# Fitting a minibinder to ribosomal protein uL24

How can a small protein grip a surface crowded with positive charge? This site on the large ribosomal subunit protein uL24 from Spirochaetota is rich in lysine and arginine, with a few hydrophobic side chains among them. Charged groups are comfortable in water, so a binder has to repay the cost of burying them.

Target sequence: MIKKQDLSKTKYKVKKGDTVEVIAGEQSGERGEVLSIDRKRGRVLVKNINMVKKTMPKTQENQRGGIVEKEASINISNVMVVDKGGKATRVGRKEADGKLKRYSKKSGDFLDK

Starting binder, 70 residues in three helices: SEALRREMERIFRLALAVWLEEDENLNAYEVRDAVLYDLYDMFAEYEADEMAEEVVRENFGEIERAVAAR

Co-folded model of the target and the binder:
Amino acid sequence: MIKKQDLSKTKYKVKKGDTVEVIAGEQSGERGEVLSIDRKRGRVLVKNINMVKKTMPKTQENQRGGIVEKEASINISNVMVVDKGGKATRVGRKEADGKLKRYSKKSGDFLDK
Amino acid sequence: SEALRREMERIFRLALAVWLEEDENLNAYEVRDAVLYDLYDMFAEYEADEMAEEVVRENFGEIERAVAAR
Repeated sequence: MIKKQDLSKTKYKVKKGDTVEVIAGEQSGERGEVLSIDRKRGRVLVKNINMVKKTMPKTQENQRGGIVEKEASINISNVMVVDKGGKATRVGRKEADGKLKRYSKKSGDFLDK
Repeated sequence: SEALRREMERIFRLALAVWLEEDENLNAYEVRDAVLYDLYDMFAEYEADEMAEEVVRENFGEIERAVAAR
């Protein structure tokens, strides 16, 4: 069983589709939508964040090949969820409508649809 | 204490349902850890970390069955 001190809190708080703010690095302060989460590695893809160039080989489906720009993963601890009021916030869970829902600890607003 | 335990077990099942839907790629151990973190967070003011650990440990079979049935 994982010990409390070993838990990465952020990987359990961020969800695909969230708006997040980057809080470290060159792009600190930039925001984007979470495209995917790798909770095992603690990595996240955020739209338009950490863009890199990749060489795409030719395939039967992609006869052009070439160089495309794609998001590369970033450490999930380098983002914070942005609530409806536009504030970067910590995330909690509380019961509403018979379900556990995420809420902004800063504003109290729900983050789930 | 018995009331707290019952409430935590109720919340455990709500959290299990959330995580089964949230990330269908998590195995039973990963679901266990996700649920445990939710219990730590939701019951932090009761200093009930050991109880949360007991709840997930004692109900791991339920987690395994729910993950397998997905």

All structures and outcomes here are model predictions, and experiments might show different effects on binding. Each candidate is made by changing the running best, initially the starting binder, and is compared with it. Residues belong to the binder unless marked as the target's.

## 1. L14M/A34R/Y37Q

What happens when L14M in helix 1 joins A34R/Y37Q in helix 2?

Result: The candidate greatly underperforms in silico. In the starting binder, Leu14 rests against target Glu95 and Leu100, Ala34 against target Tyr12, and Tyr37 against target Leu7, Lys9, Tyr12 and Lys13. The new complex cannot be modelled reliably. Crowding at position 34 and loss of the ring at 37 are both plausible causes.

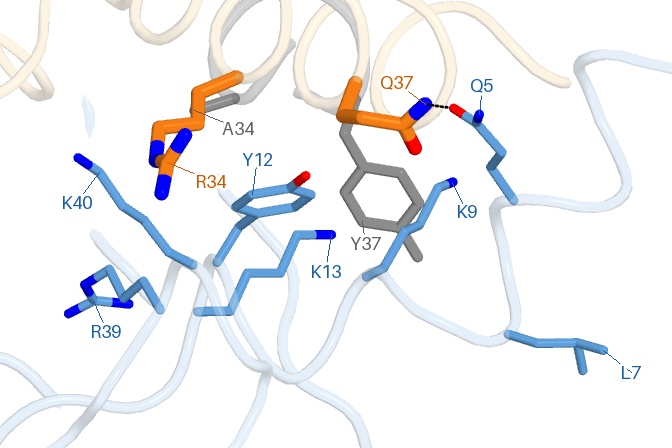
Y37Q and A34R near target Leu7, Lys9, Tyr12 and Lys13, with old side chains in gray, new ones in orange and target residues in blue. Only one of the repeated predictions is pictured each time, with dashes for its possible hydrogen bonds; the text counts only contacts that most of the models share.

## 2. R10K/A34R/V56Y

How does A34R fare alongside R10K and V56Y?

Result: Binding is predicted to be far weaker, with no dependable placement on the target. Arg10 originally forms a salt bridge with target Glu95, and Val56 grazes target Met1. The recurrence of A34R suggests that arginine fits poorly beside target Tyr12, though neither candidate tests it alone.

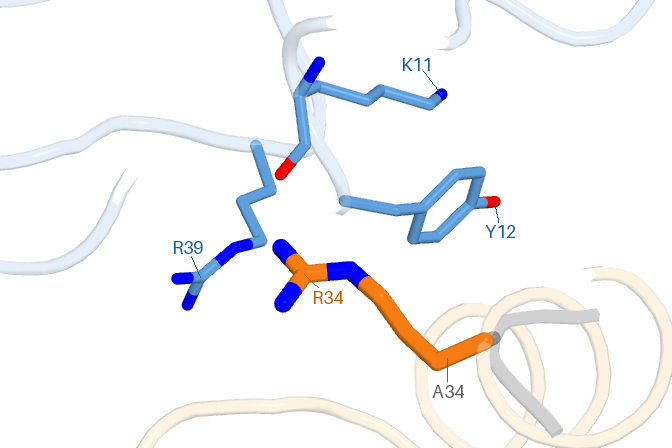
A34R overlaid on the earlier design's pose, near target Lys11, Tyr12 and Arg39.

## 3. D33M

What does D33M do by replacing an acid in helix 2 with a flexible, nonpolar side chain?

Result: The candidate is about level by the score and is not kept. Asp33 lies against target Ile2, whereas Met33 only brushes target Ile2 and Tyr12. Leu36 and Glu53 also lose their packing with target Met1, which suggests that these contacts at the tip of the target chain contribute little.

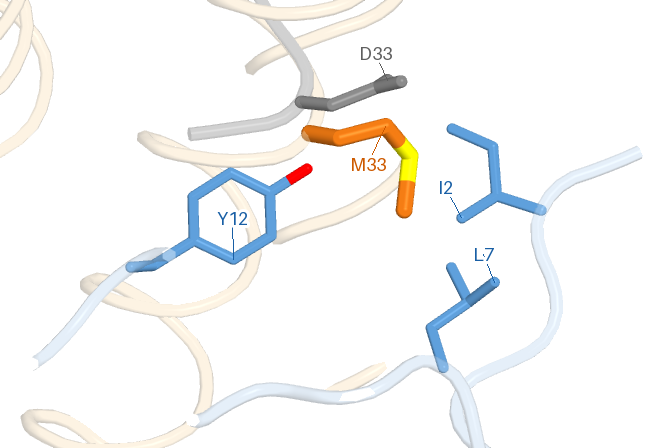
D33M beside target Ile2, Leu7 and Tyr12.

## 4. I11L/D38S/R57A

How does the binder respond to I11L/D38S/R57A, one change in each helix?

Result: It is far inferior by the score. Before the changes, Ile11 meets target Leu100, Asp38 forms a salt bridge with target Arg93, and Arg57 skims target Met1. Serine cannot supply that charge pair, a possible cause, but the binding geometry is uncertain and the three effects cannot be separated.

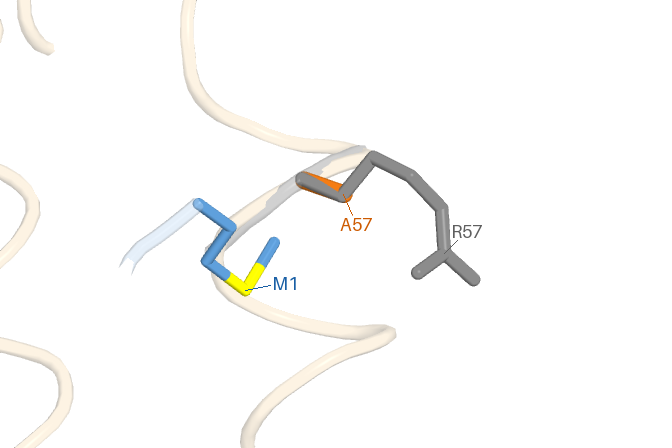
R57A superimposed on the earlier design's pose, beside target Met1.

## 5. A15M/D23W/Y37Q

What follows from A15M/D23W/Y37Q, which enlarges two side chains and shrinks another?

Result: The candidate is predicted to bind much more weakly. Ala15 starts in light contact with target Leu100, and the loop residue Asp23 pairs with target Arg39. No trustworthy complex emerges afterward. Added bulk, the missing acid or the loss of the broad Tyr37 ring could each be responsible.

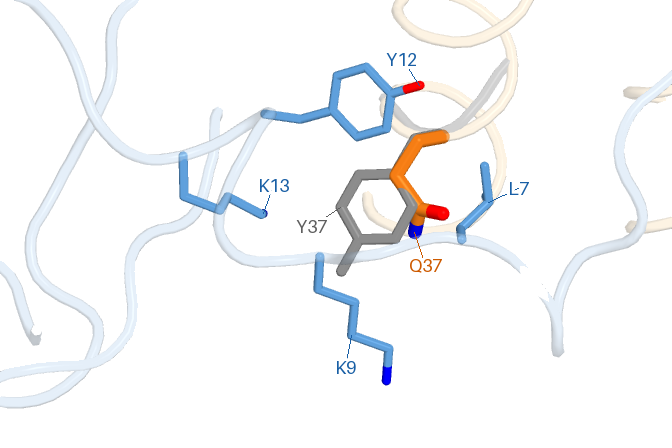
Y37Q placed on the earlier design's pose, among target Leu7, Lys9, Tyr12 and Lys13.

## 6. E22H/R32L/D38S

What is the effect of replacing three charged residues through E22H/R32L/D38S?

Result: This combination underperforms heavily in silico, and its position on the target is unresolved. It removes the acids that pair with target Lys15 and Arg39 (Glu22) and target Arg93 (Asp38), along with Arg32, which lies against target Met1. Poorer charge matching is a reasonable inference, without singling out one change.

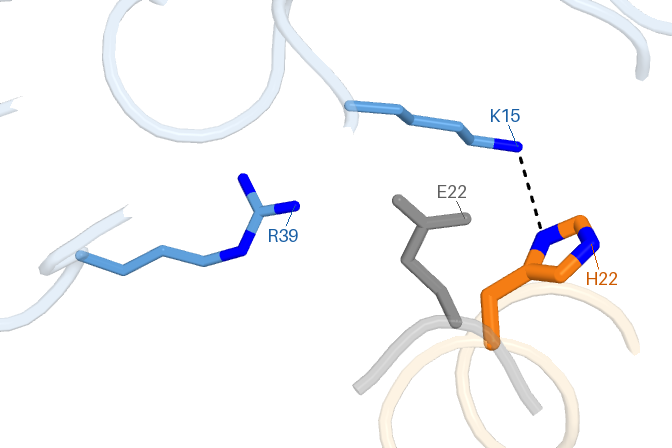
E22H with target Lys15 and Arg39.

## 7. D33E

Does it matter if D33E lengthens an acid by one methylene group?

Result: The candidate is predicted to bind more tightly and becomes the running best. Where Asp33 touches target Ile2, Glu33 makes a salt bridge with target Lys9 and both hydrogen-bonds to and leans on target Tyr12. Packing with target Met1 is lost, as with D33M. Since methionine offers length without a gain, reach and a carboxylate together seem to be what helps.

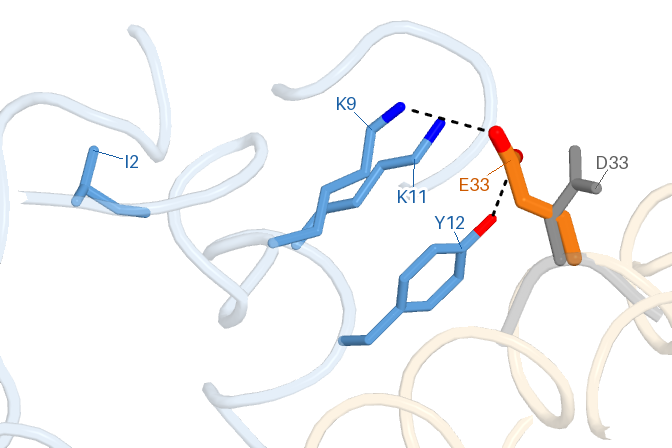
D33E near target Ile2, Lys9, Lys11 and Tyr12.

## 8. V18Y/A34P/V35I

With Glu33 in place, how does V18Y/A34P/V35I compare?

Result: It outperforms the running best in silico, and all three changes carry forward. Val18 only skims target Arg93 and Leu100, while Tyr18 settles against that arginine, a partner that aromatic rings often suit. Pro34 preserves alanine's contact with target Tyr12, and position 35 has no lasting target contact. Target Leu100 gains packing from Asp38 but loses it from Ile11 and Leu14. Tyr18 may explain the gain, but it is not tested alone.

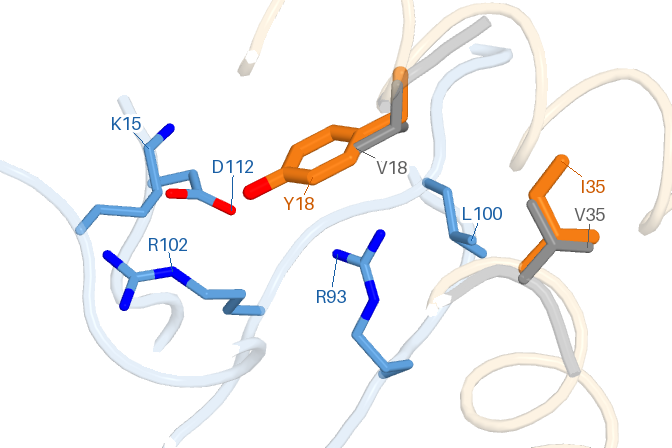
V18Y and V35I, with target residues including Lys15, Arg93 and Leu100.

## 9. G61S

What comes of adding a small polar side chain to helix 3 with G61S?

Result: Predicted binding is essentially unchanged, and Gly61 stays. Neither residue makes a persistent contact with the target, consistent with a position outside the interface.

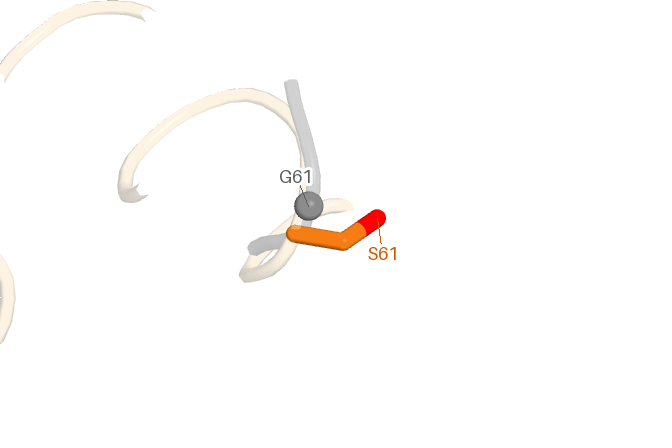
G61S, with no target residue near enough to be drawn.

## 10. W19Y/E22D/D23E

Each change in W19Y/E22D/D23E keeps its chemical class, so how does the candidate fare?

Result: By the score, it is far inferior. Trp19 lies against target Tyr12 and Arg39, whereas Tyr19 instead hydrogen-bonds to target Arg93. Both acids disengage, giving up the salt bridges from position 22 to target Lys15 and Arg39 and from position 23 to that same arginine. Net charge is unchanged, so side-chain shape and reach probably matter in this patch.

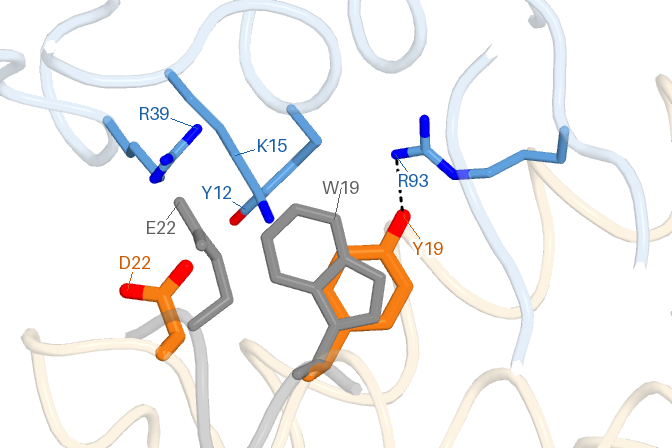
W19Y and E22D near target Tyr12, Lys15, Arg39 and Arg93.

## 11. D38E

What happens when D38E lengthens another acid in helix 2?

Result: Much weaker binding is predicted. Glu38 retains the salt bridge and packing with target Arg93, but Tyr18 no longer rests on that residue and Asp41 loses a hydrogen bond to its backbone. Leu14 replaces residue 38 against target Leu100. The longer acid appears to preserve its own charge pair at the expense of its neighbours.

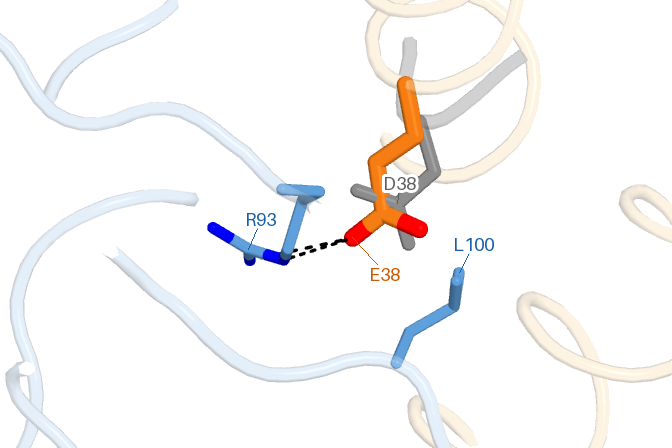
D38E beside target Arg93 and Leu100.

## 12. A15G/V31I/E45P

How does A15G/V31I/E45P, which puts glycine and proline into helices, affect the design?

Result: The candidate is superior by the score and takes over as the running best. Position 15 still only grazes target Leu100, and positions 31 and 45 remain without stable target contacts. Elsewhere, Leu14 and Tyr18 gain packing with target Leu100, and Trp19 with target Arg93. Tyr37 leaves target Lys9, Asp38 leaves target Leu100, and Asp41 loses its hydrogen bond to the target Arg93 backbone. The benefit seems indirect, perhaps a reseating of helix 1.

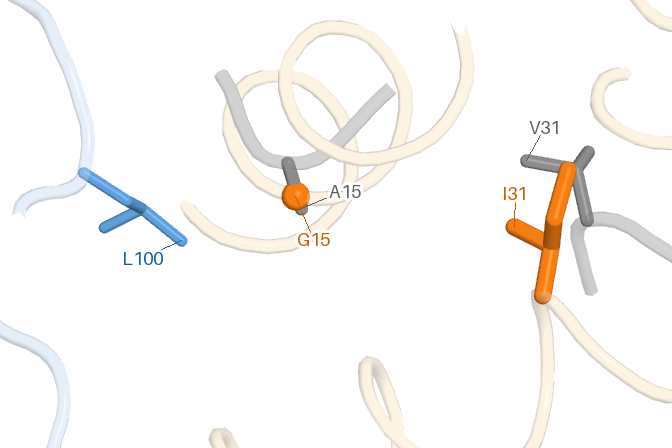
A15G and V31I, shown with target Leu100.

## 13. L14P/E30L/Y40L

What does L14P/E30L/Y40L do to this new running best?

Result: It underperforms by a wide margin in silico, leaving no credible bound arrangement. Beforehand, Leu14 contacts target Glu95 and Leu100, Glu30 has a salt bridge to target Lys40 and a backbone hydrogen bond with target Tyr12, and Tyr40 covers target Lys4 and Leu7. A mid-helix proline may distort helix 1, though losing the acid or the ring could also be costly.

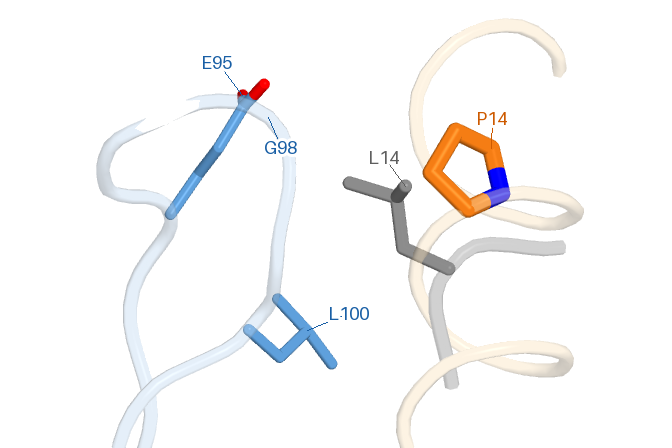
L14P mapped onto the earlier design's pose, near target Glu95, Gly98 and Leu100.

## 14. G15A

What if G15A alone restores the original alanine?

Result: The candidate is predicted to bind more weakly, so Gly15 stays. Both residues only brush target Leu100. With alanine, however, Tyr18 loses its packing with target Leu100, Trp19 its packing with target Arg93, and Glu30 its backbone hydrogen bond with target Tyr12. Contacts regained by Ile11, Asp41 and Met42 apparently do not compensate. This reversal isolates a benefit of glycine, which may leave room for the nearby rings to settle.

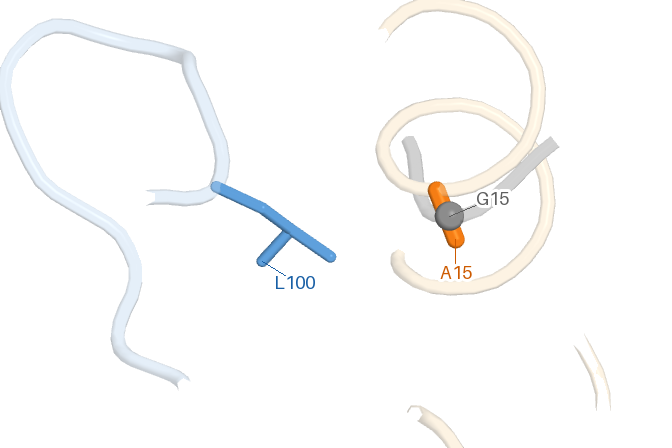
G15A next to target Leu100.

## 15. E22Q/L26E/R32D

How does redistributing charge through E22Q/L26E/R32D turn out?

Result: The design is greatly inferior by the score and cannot be placed with confidence. Glutamine lacks the charge with which Glu22 pairs with target Lys15 and Arg39. The other replaced residues make only glancing contacts, Leu26 with target Tyr12, Arg39 and Lys40, and Arg32 with target Ile2. The cause is unresolved, but a more negative binder is evidently not enough.

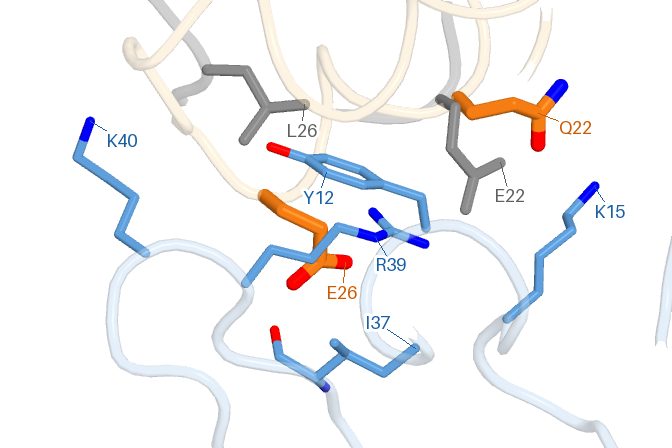
L26E and E22Q overlaid on the earlier design's pose, near target Tyr12, Lys15, Arg39 and Lys40.

## 16. Y18V/Y37W/D38Y

What follows when Y18V/Y37W/D38Y rearranges the aromatic side chains?

Result: Predicted binding is far weaker. Val18 keeps contact with target Leu100 but not target Arg93. Trp37 stays on target Leu7 while trading target Ser8 and Lys13 for target Lys4 and Lys9. Tyr38 touches target Arg93 and Leu100, with a hydrogen bond to the arginine replacing the salt bridge. Leu14, Trp19 and Glu22 also lose some packing. Disruption around target Arg93 is one plausible explanation.

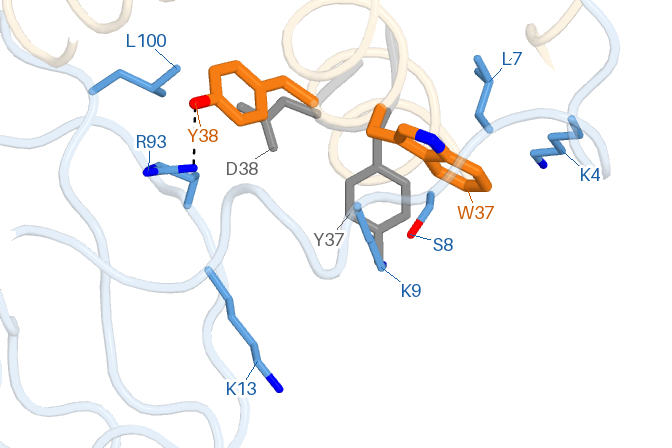
Y37W and D38Y among target residues including Lys4, Leu7, Lys9, Arg93 and Leu100.

## 17. Y40K

How does Y40K, exchanging a ring for a positive charge, compare?

Result: It underperforms in silico. Tyr40 lies against target Lys4 and Leu7, but Lys40 in the binder finds no lasting partner. Leu36 and Tyr37 also come off target Leu7, and Tyr37 trades target Ser8 for target Lys9. The ring probably supports this nonpolar cluster, while lysine may be repelled by the target's own lysines.

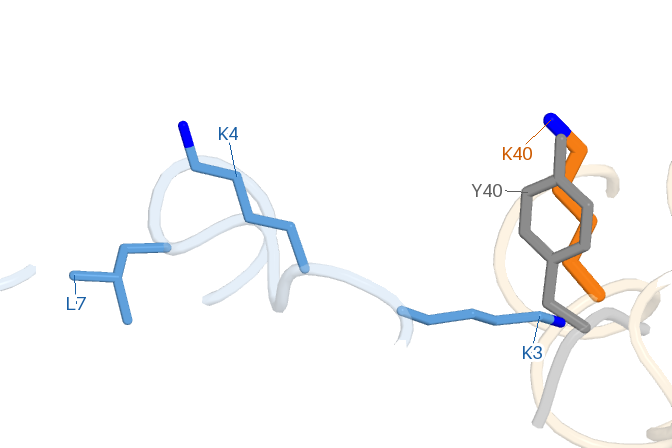
Y40K near target Lys3, Lys4 and Leu7.

## 18. R32Y

What happens when R32Y puts a ring in place of an arginine in helix 2?

Result: The candidate is inferior by the score. Arg32 only skims target Ile2, and Tyr32 makes no sustained contact. Neighbouring Glu33, however, loses its salt bridge with target Lys9, suggesting an indirect cost.

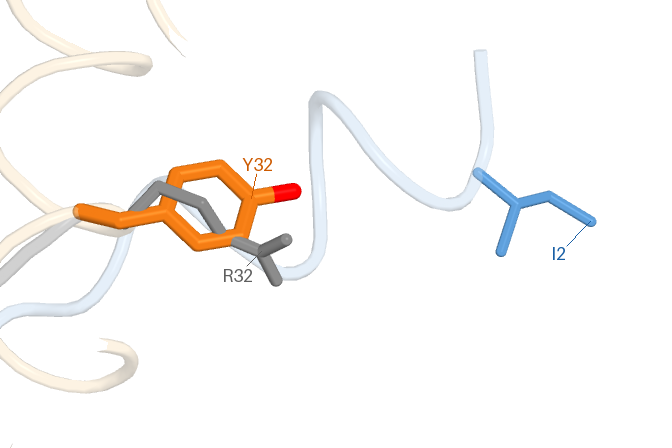
R32Y shown with target Ile2.

## The overall best and what the target favors

Candidate 12 is the overall best. It carries A15G/V18Y/V31I/D33E/A34P/V35I/E45P, has a confidently modelled interface and far outperforms the starting binder in silico.

Final sequence: SEALRREMERIFRLGLAYWLEEDENLNAYEIREPILYDLYDMFAPYEADEMAEEVVRENFGEIERAVAAR

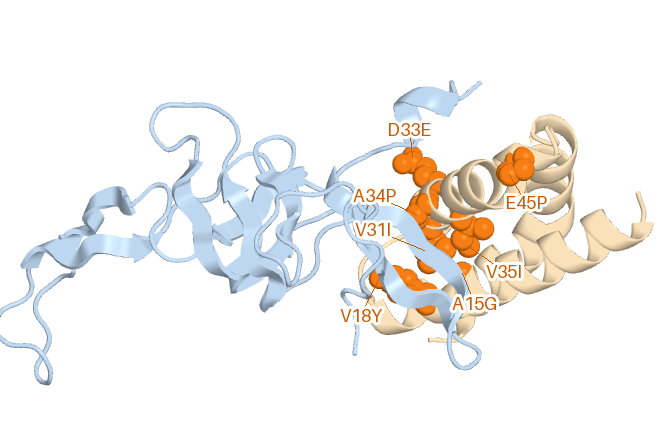
The whole final complex, with the target in pale blue, the binder in pale orange and side chains that differ from the start as orange spheres.

The predictions favor acids whose length suits their partners. Single changes support glutamate at binder position 33, reaching target Lys9 and Tyr12, and aspartate at 38, facing target Arg93. Further salt bridges join Glu22 to target Lys15 and Arg39, Asp23 to target Arg39, and Glu30 to target Lys40, though these positions are changed only in combinations.

They also favor aromatic and nonpolar packing among the charges. Leu14, Tyr18 and Trp19 together cover target Leu100 and Arg93, with glycine preferred to alanine at 15. Leu36, Tyr37 and Tyr40 gather around target Leu7, and compact Pro34 sits against target Tyr12.

The predictions argue against lengthening Asp38, or placing lysine at 40 or tyrosine at 32. Less directly, they disfavor arginine at 34, proline at 14, and removing the paired acids or the Tyr37 ring. In these models, where a charge sits appears to matter more than how much charge the binder carries.